# Fitting a minibinder to an Endozoicomonas phage tail assembly protein

This site poses a problem of mixed chemistry. Aromatic and aliphatic side chains lie beside charged ones and exposed backbone, so a binder must cover greasy surface without stranding polar groups. The target is a phage tail assembly protein from Endozoicomonas, possibly just one domain of it, and the binder has 70 residues. All structures and binding effects here are predictions, and none has been measured.

Target sequence: MSEAETYPTYQAISIQLEAPRELDNKPLSELTMRPPTTSDVVIAQSQAQNPIHKDVLLYANLTNTTEDFIQSLAFYDFKQLERAFDTFMCRVSEHVDRRALFLPKPSAATASGN

Starting binder: MSEIEKRVDEFIEKMEKFYENFDKEIEENGIQPDFTPAERAFDENYGKYMFGRLTKEEFREALKKVLEKS

Here is the predicted structure of the unmutated complex.
């Protein structure tokens, strides 16, 4: 098997926030969730008081943000993080297909329709 | 129950059903839904309510204010 032949892999997912938020006085309109490891999940579970708190801690770690930031998100955006995380729990071929639904919009598409 | 309280209840049920079917809704409608003011009010406040930062009464009042303007 040549190294040039592709195996699909778990890849980071970009999430466009419906309601941007500030982190450290900088506006964020996009988050990137890295693929989780077993350790990421175990650590969040060990620190959490309950299941929703576990998700908040986990998503903060995977997006390199904070618990307060995740809790400040519009619920739609929190659910987008949940959906992104769920793709990593699928077989890698399904992950690739579902990840495509998160592709960032072209810059012209997010500005006025020039 | 009053008409406005019924509208609030029906709206909450609609939104909770939407989020129960979130993957399907995104597949059918895309990532950028065109939210109404009431839907935006739900999204801004439902997480706070779930995390214990907002009481049920405060959450319902936020929705009621927006639904009364509709």
């Amino acid at each position: 098997m040549s190294e040039a032949e592709t195996y699909p892999t778990y890849q980071a997912i970009s999430i466009q926030l419906e309601a941007p938020r500030e982190l450290d006085n900088k506006p964020l309109s996009e988050l990137t969730m890295r693929p989780p490891t077993t350790s990421d999940v175990v650590i969040a579970q060990s620190q959490a008081q309950n299941p929703i708190h576990k998700d908040v801690l986990l998503y903060a770690n995977l997006t390199n943000t904070t618990e307060d930031f995740i809790q400040s998100l519009a619920f739609y955006d929190f659910k987008q993080l949940e959906r992104a995380f769920d793709t990593f729990m699928c077989r890698v071929s399904e992950h690739v297909d579902r990840r495509a639904l998160f592709l960032p919009k072209p810059s012209a598409a997010t500005a006025s329709g020039n | 129950m009053s008409e406005i309280e019924k509208r609030v209840d029906e709206f909450i049920e609609k939104m909770e059903k939407f989020y129960e079917n979130f993957d399907k809704e995104i597949e059918e409608n895309g990532i950028q839904p065109d939210f109404t003011p009431a839907e935006r009010a739900f999204d801004e406040n439902y997480g706070k309510y779930m995390f214990g930062r907002l009481t049920k009464e405060e959450f319902r009042e936020a929705l009621k204010k927006v639904l009364e303007k509709s």

The binder's first helix lies against target Y76, K79, Q80 and R83, and a loop follows, passing Y76. Its second helix runs along target F75 toward I52, V56, Q71 and F78. Each mutant is compared with the reference, the best design so far, which is initially the starting binder.

## The surface around target F75 and Y76

Think of Y19F as neutral for predicted binding. Binder Y19, on the first helix, rests against target F75, Y76 and K79 and hydrogen-bonds to the Y76 backbone. Phenylalanine keeps the packing and loses that bond, while binder D43 gains bonds to the target backbone nearby. The hydroxyl appears dispensable, and the reference stays.

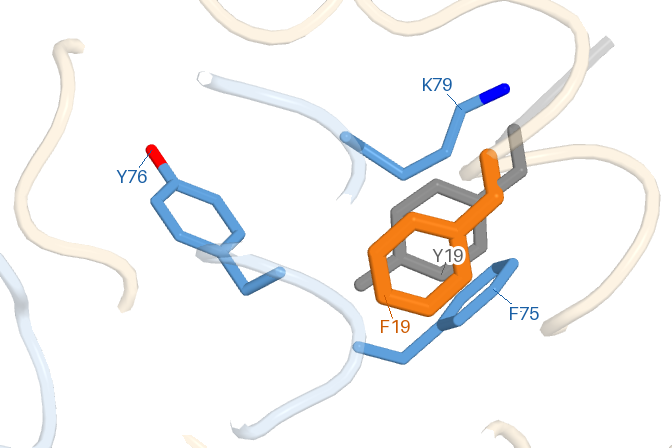
Binder Y19F beside target F75, Y76 and K79, with the old side chain gray, the new one orange and target residues blue. Dashes in these pictures mark polar contacts in a single prediction; some don't hold up in repeat predictions, and the text doesn't count them.

In a phrase, the prediction for D43F is much worse. Binder D43, on the second helix, touches target Y76 and forms a backbone-to-backbone hydrogen bond with F75. The mutant has no reliable modelled placement, leaving no new contacts to inspect. A purely hydrophobic ring may be ill suited to a spot so close to polar backbone.

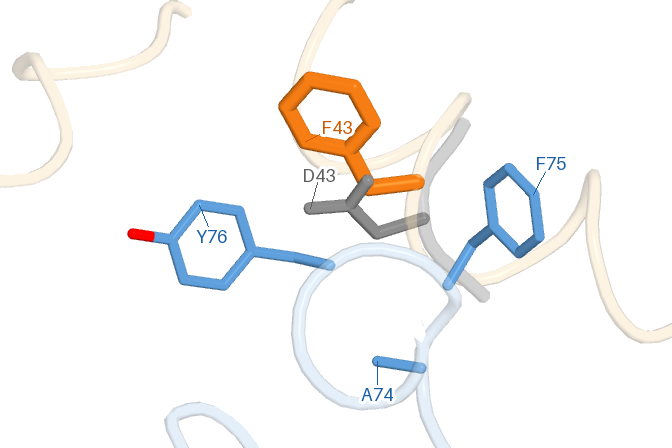
Binder D43F with target A74, F75 and Y76.

The G47D variant is one to drop, with far weaker predicted binding. Binder G47, a turn further along, only grazes target F75, and with aspartate the complex cannot be placed with confidence. Glycine probably lets the helix approach closely, whereas aspartate brings bulk and charge to a greasy surface.

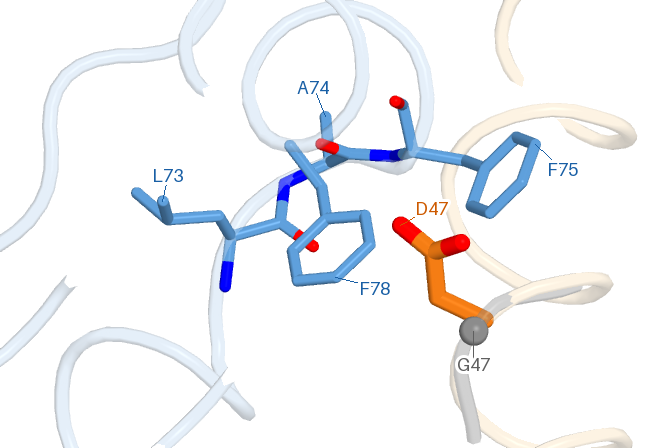
Binder G47D, overlaid on the earlier design's pose, with target L73, A74, F75 and F78.

With Y19I, predicted binding falls sharply. No dependable arrangement emerges once isoleucine replaces the ring lying against target F75, Y76 and K79. Since phenylalanine is tolerated, hydrophobicity alone seems insufficient: a shorter, branched side chain may lack the necessary reach and flat face.

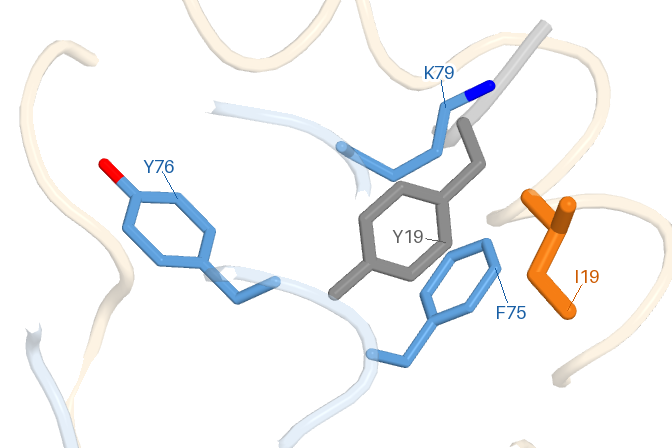
Binder Y19I with target F75, Y76 and K79.

Think of Y46W with M50R as a large predicted downgrade. On the second helix, binder position 46 touches target F75 with either ring. M50 covers target I52 and F75, but arginine retains only I52, and binder Y19 loses its hold on Y76 and K79. Charge beside a hydrophobic patch could be responsible, as could the larger ring; this pair cannot separate them.

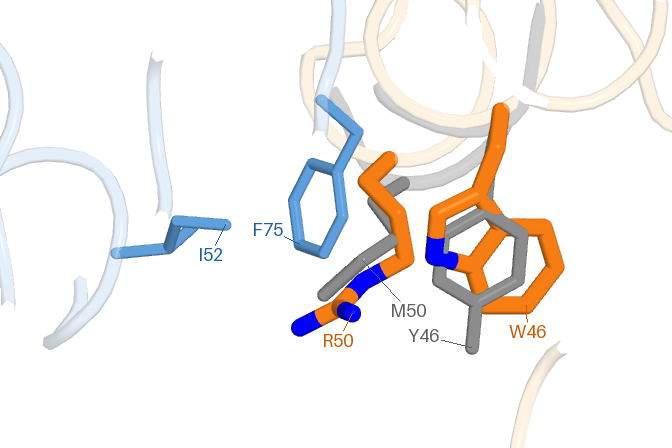
Binder Y46W and M50R with target I52 and F75.

## The binder's loop and first helix

In a word, the prediction for I31P is better, and this mutant becomes the reference. Binder position 31, in the loop, hydrogen-bonds through its backbone to target Y76 both before and after, so the contacts do not explain the gain. Proline restricts backbone rotation and may hold the loop in a shape ready to bind.

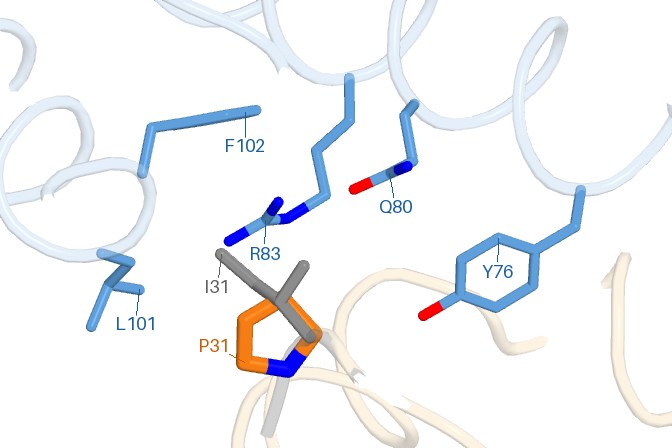
Binder I31P with target Y76, Q80, R83, L101 and F102.

The F22M variant is a keeper: it is predicted to bind better and becomes the reference. Binder F22 sits against target Y76, K79, Q80 and R83, and methionine keeps all but R83. Binder D43 now also touches target A74 and F75 and bonds to the Y76 backbone, while binder Y19 and I26 lose contact with Y76. A flexible side chain may let the surfaces settle together more comfortably than the rigid ring does.

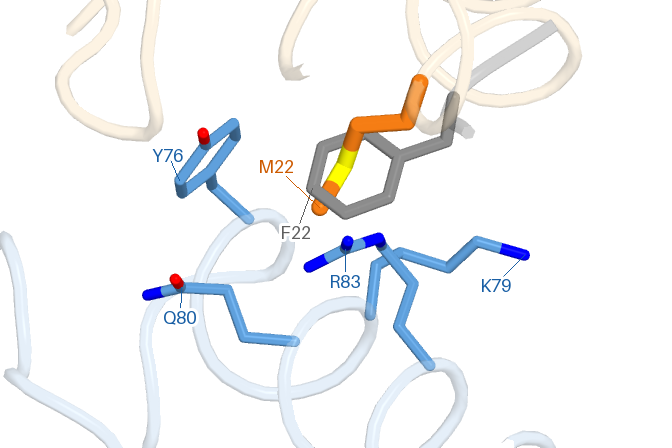
Binder F22M with target Y76, K79, Q80 and R83.

Given M22L, predicted binding stays about level, and methionine is retained. Leucine still meets target Y76 and K79 but no longer reaches Q80. That contact seems inessential, and either aliphatic side chain appears to suit the position.

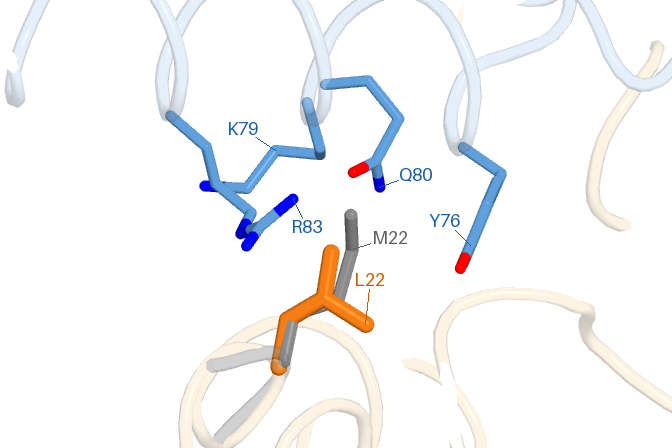
Binder M22L with target Y76, K79, Q80 and R83.

## The hydrophobic patch and its polar surroundings

Think of G47W as a severe downgrade to predicted binding. Where glycine barely meets target F75, tryptophan contacts I52, Q71, F75 and F78 and hydrogen-bonds to the Q71 backbone. However, binder D43 loses its packing on A74 and F75, and binder M50 leaves F75. The ring probably wedges the helix away, which, together with G47D, suggests there is little room here. A residue can gain contacts at its neighbors' expense.

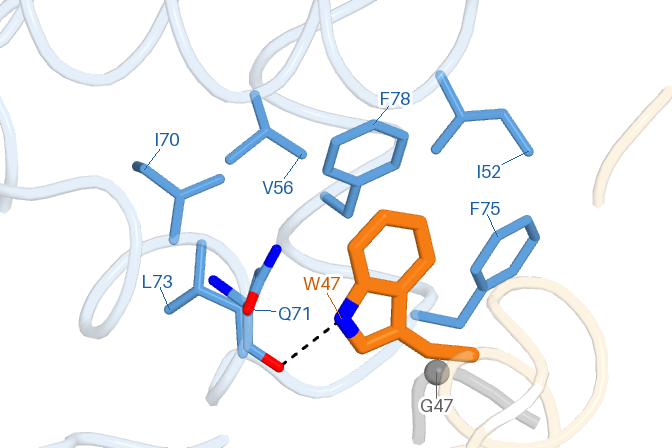
Binder G47W with target I52, V56, I70, Q71, L73, F75 and F78.

The one-word forecast for D23Q is worse. In the current reference, binder D23 on the first helix forms a salt bridge with target R83. Glutamine keeps a hydrogen bond to that arginine but has no charge, so the lost electrostatic attraction is the likely cost.

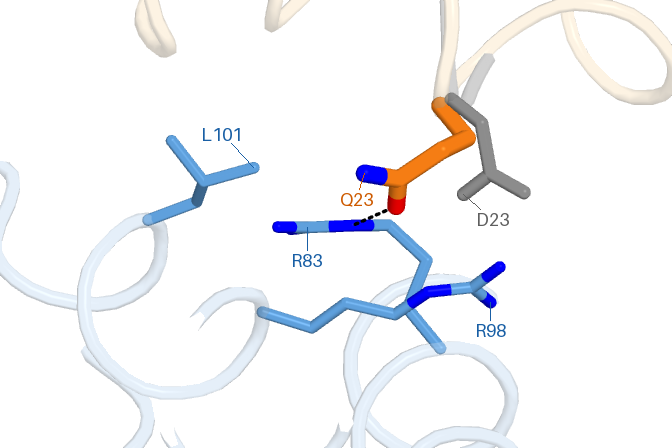
Binder D23Q with target R83, R98 and L101.

The M50A variant brings no clear predicted gain or loss, and the reference stands. Alanine still touches target F75 but gives up I52, while the backbone of binder E28 gains a hydrogen bond to target K105. A long side chain thus seems optional at position 50, and the lost F75 contact or added charge, rather than a need for methionine, may have contributed to the earlier M50R result.

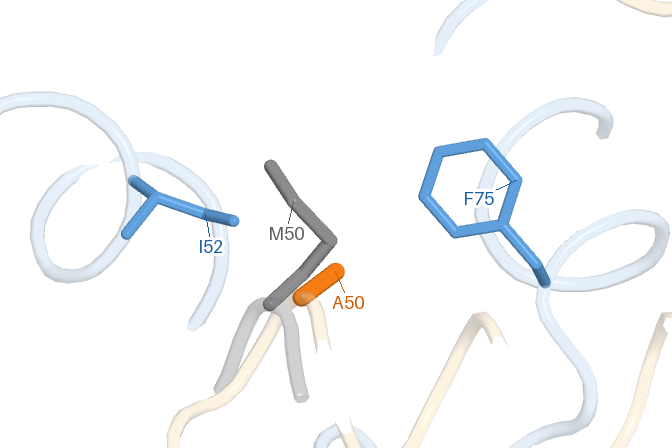
Binder M50A with target I52 and F75.

With D43Y, predicted binding holds roughly steady, so aspartate stays. Tyrosine preserves the backbone bond to target F75 and the packing on A74 and Y76. It gives up packing on F75 and the bond to the Y76 backbone, but touches and hydrogen-bonds to target E18. A ring can therefore fit, and the hydroxyl may provide a polar anchor that phenylalanine lacks. The comparison is imperfect because D43F was made in an earlier reference.

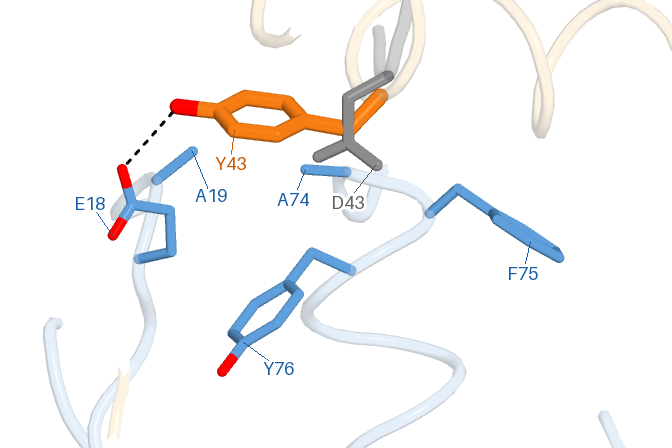
Binder D43Y with target E18, A19, A74, F75 and Y76.

Think of Y19V as a major predicted downgrade. Binder Y19 now packs only against target F75, yet substituting valine leaves no trustworthy model of the complex. As with isoleucine, the likely loss is the aromatic ring, which can matter even when its contacts look modest.

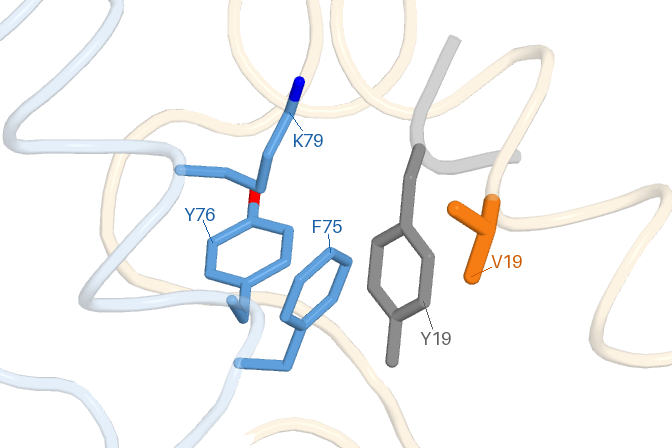
Binder Y19V with target F75, Y76 and K79.

## The end of the second helix and the flank of the first

Summed up in a word, Y46F with F51L is predicted to be worse. Binder position 46 stays against target F75. Binder F51 reaches target I52, V56, Q71 and F78, whereas leucine misses V56 and F78. Poorer filling of this pocket is a plausible cause, although the hydroxyl removed at 46 may also matter.

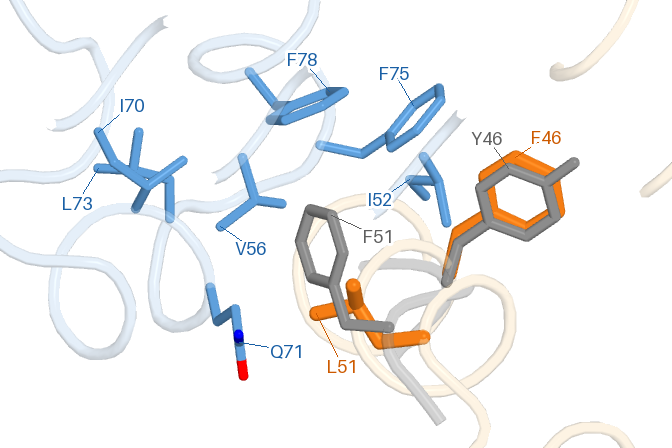
Binder Y46F and F51L with target I52, V56, I70, Q71, L73, F75 and F78.

The variant combining Y46R and F51Y is a keeper, with better predicted binding, and becomes the reference. Arginine still lies against target F75, plausibly using its hydrocarbon stem. Y51 loses I52, keeps V56, Q71 and F78, and adds hydrogen bonds to the backbone of target I70 and L73. Binder M50 also gains target F78, and binder R53 bonds to the Q71 backbone. A ring that both fills the pocket and satisfies its polar groups is an attractive explanation, but neither mutation is tested alone.

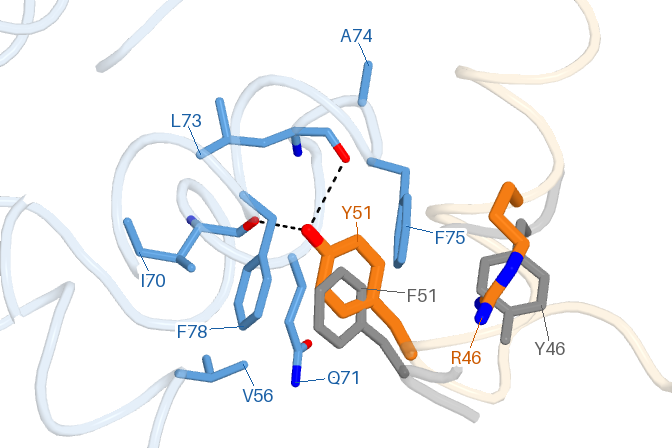
Binder Y46R and F51Y with target V56, I70, Q71, L73, A74, F75 and F78.

Given M22Y together with I26D, predicted binding drops steeply. In this reference, binder M22 touches target Y76, K79, Q80 and R83, and binder I26 touches R83 and L101. The mutant yields no convincing bound arrangement. Restoring a rigid ring at 22 could hurt, as could placing a charge beside L101, and their effects cannot be told apart.

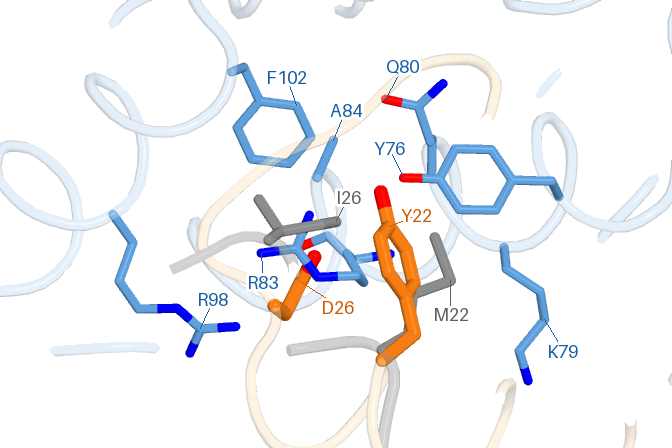
Binder M22Y and I26D, overlaid on the earlier design's pose, with target Y76, K79, Q80, R83, A84, R98 and F102.

## The whole interface

The best design carries F22M, I31P, Y46R and F51Y. It is predicted to bind far better than the starting binder, and its interface is modelled with confidence.

Final binder: MSEIEKRVDEFIEKMEKFYENMDKEIEENGPQPDFTPAERAFDENRGKYMYGRLTKEEFREALKKVLEKS

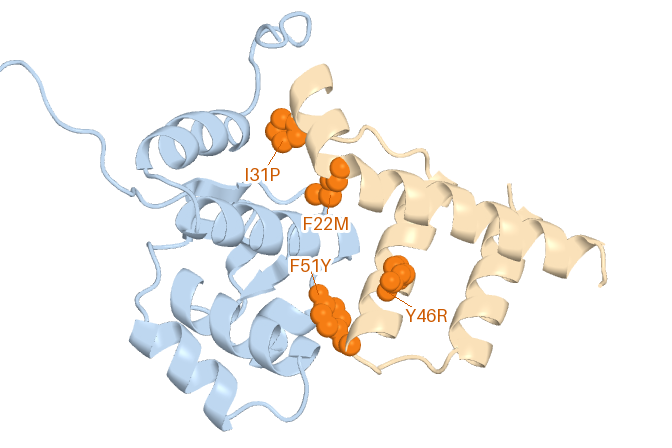
The final complex, with the target pale blue, the binder pale orange and side chains that differ from the start shown as orange spheres.

The predictions favor a binder that closely surrounds target F75 and Y76. That means an aromatic ring at binder position 19, glycine at 47, and a side chain capable of hydrogen bonding, aspartate or tyrosine, at 43. They also favor methionine or leucine at 22, proline at 31, and a negative charge at 23 facing target R83. Tyrosine at 51, beside target V56, Q71 and F78, is favored in combination with arginine at 46, while position 50 accepts methionine or alanine.

The predictions argue against short, branched side chains at 19, charge or bulk at 47, phenylalanine at 43 and neutralizing 23. The pairs Y46W with M50R, Y46F with F51L, and M22Y with I26D are also disfavored, though no single member can be blamed.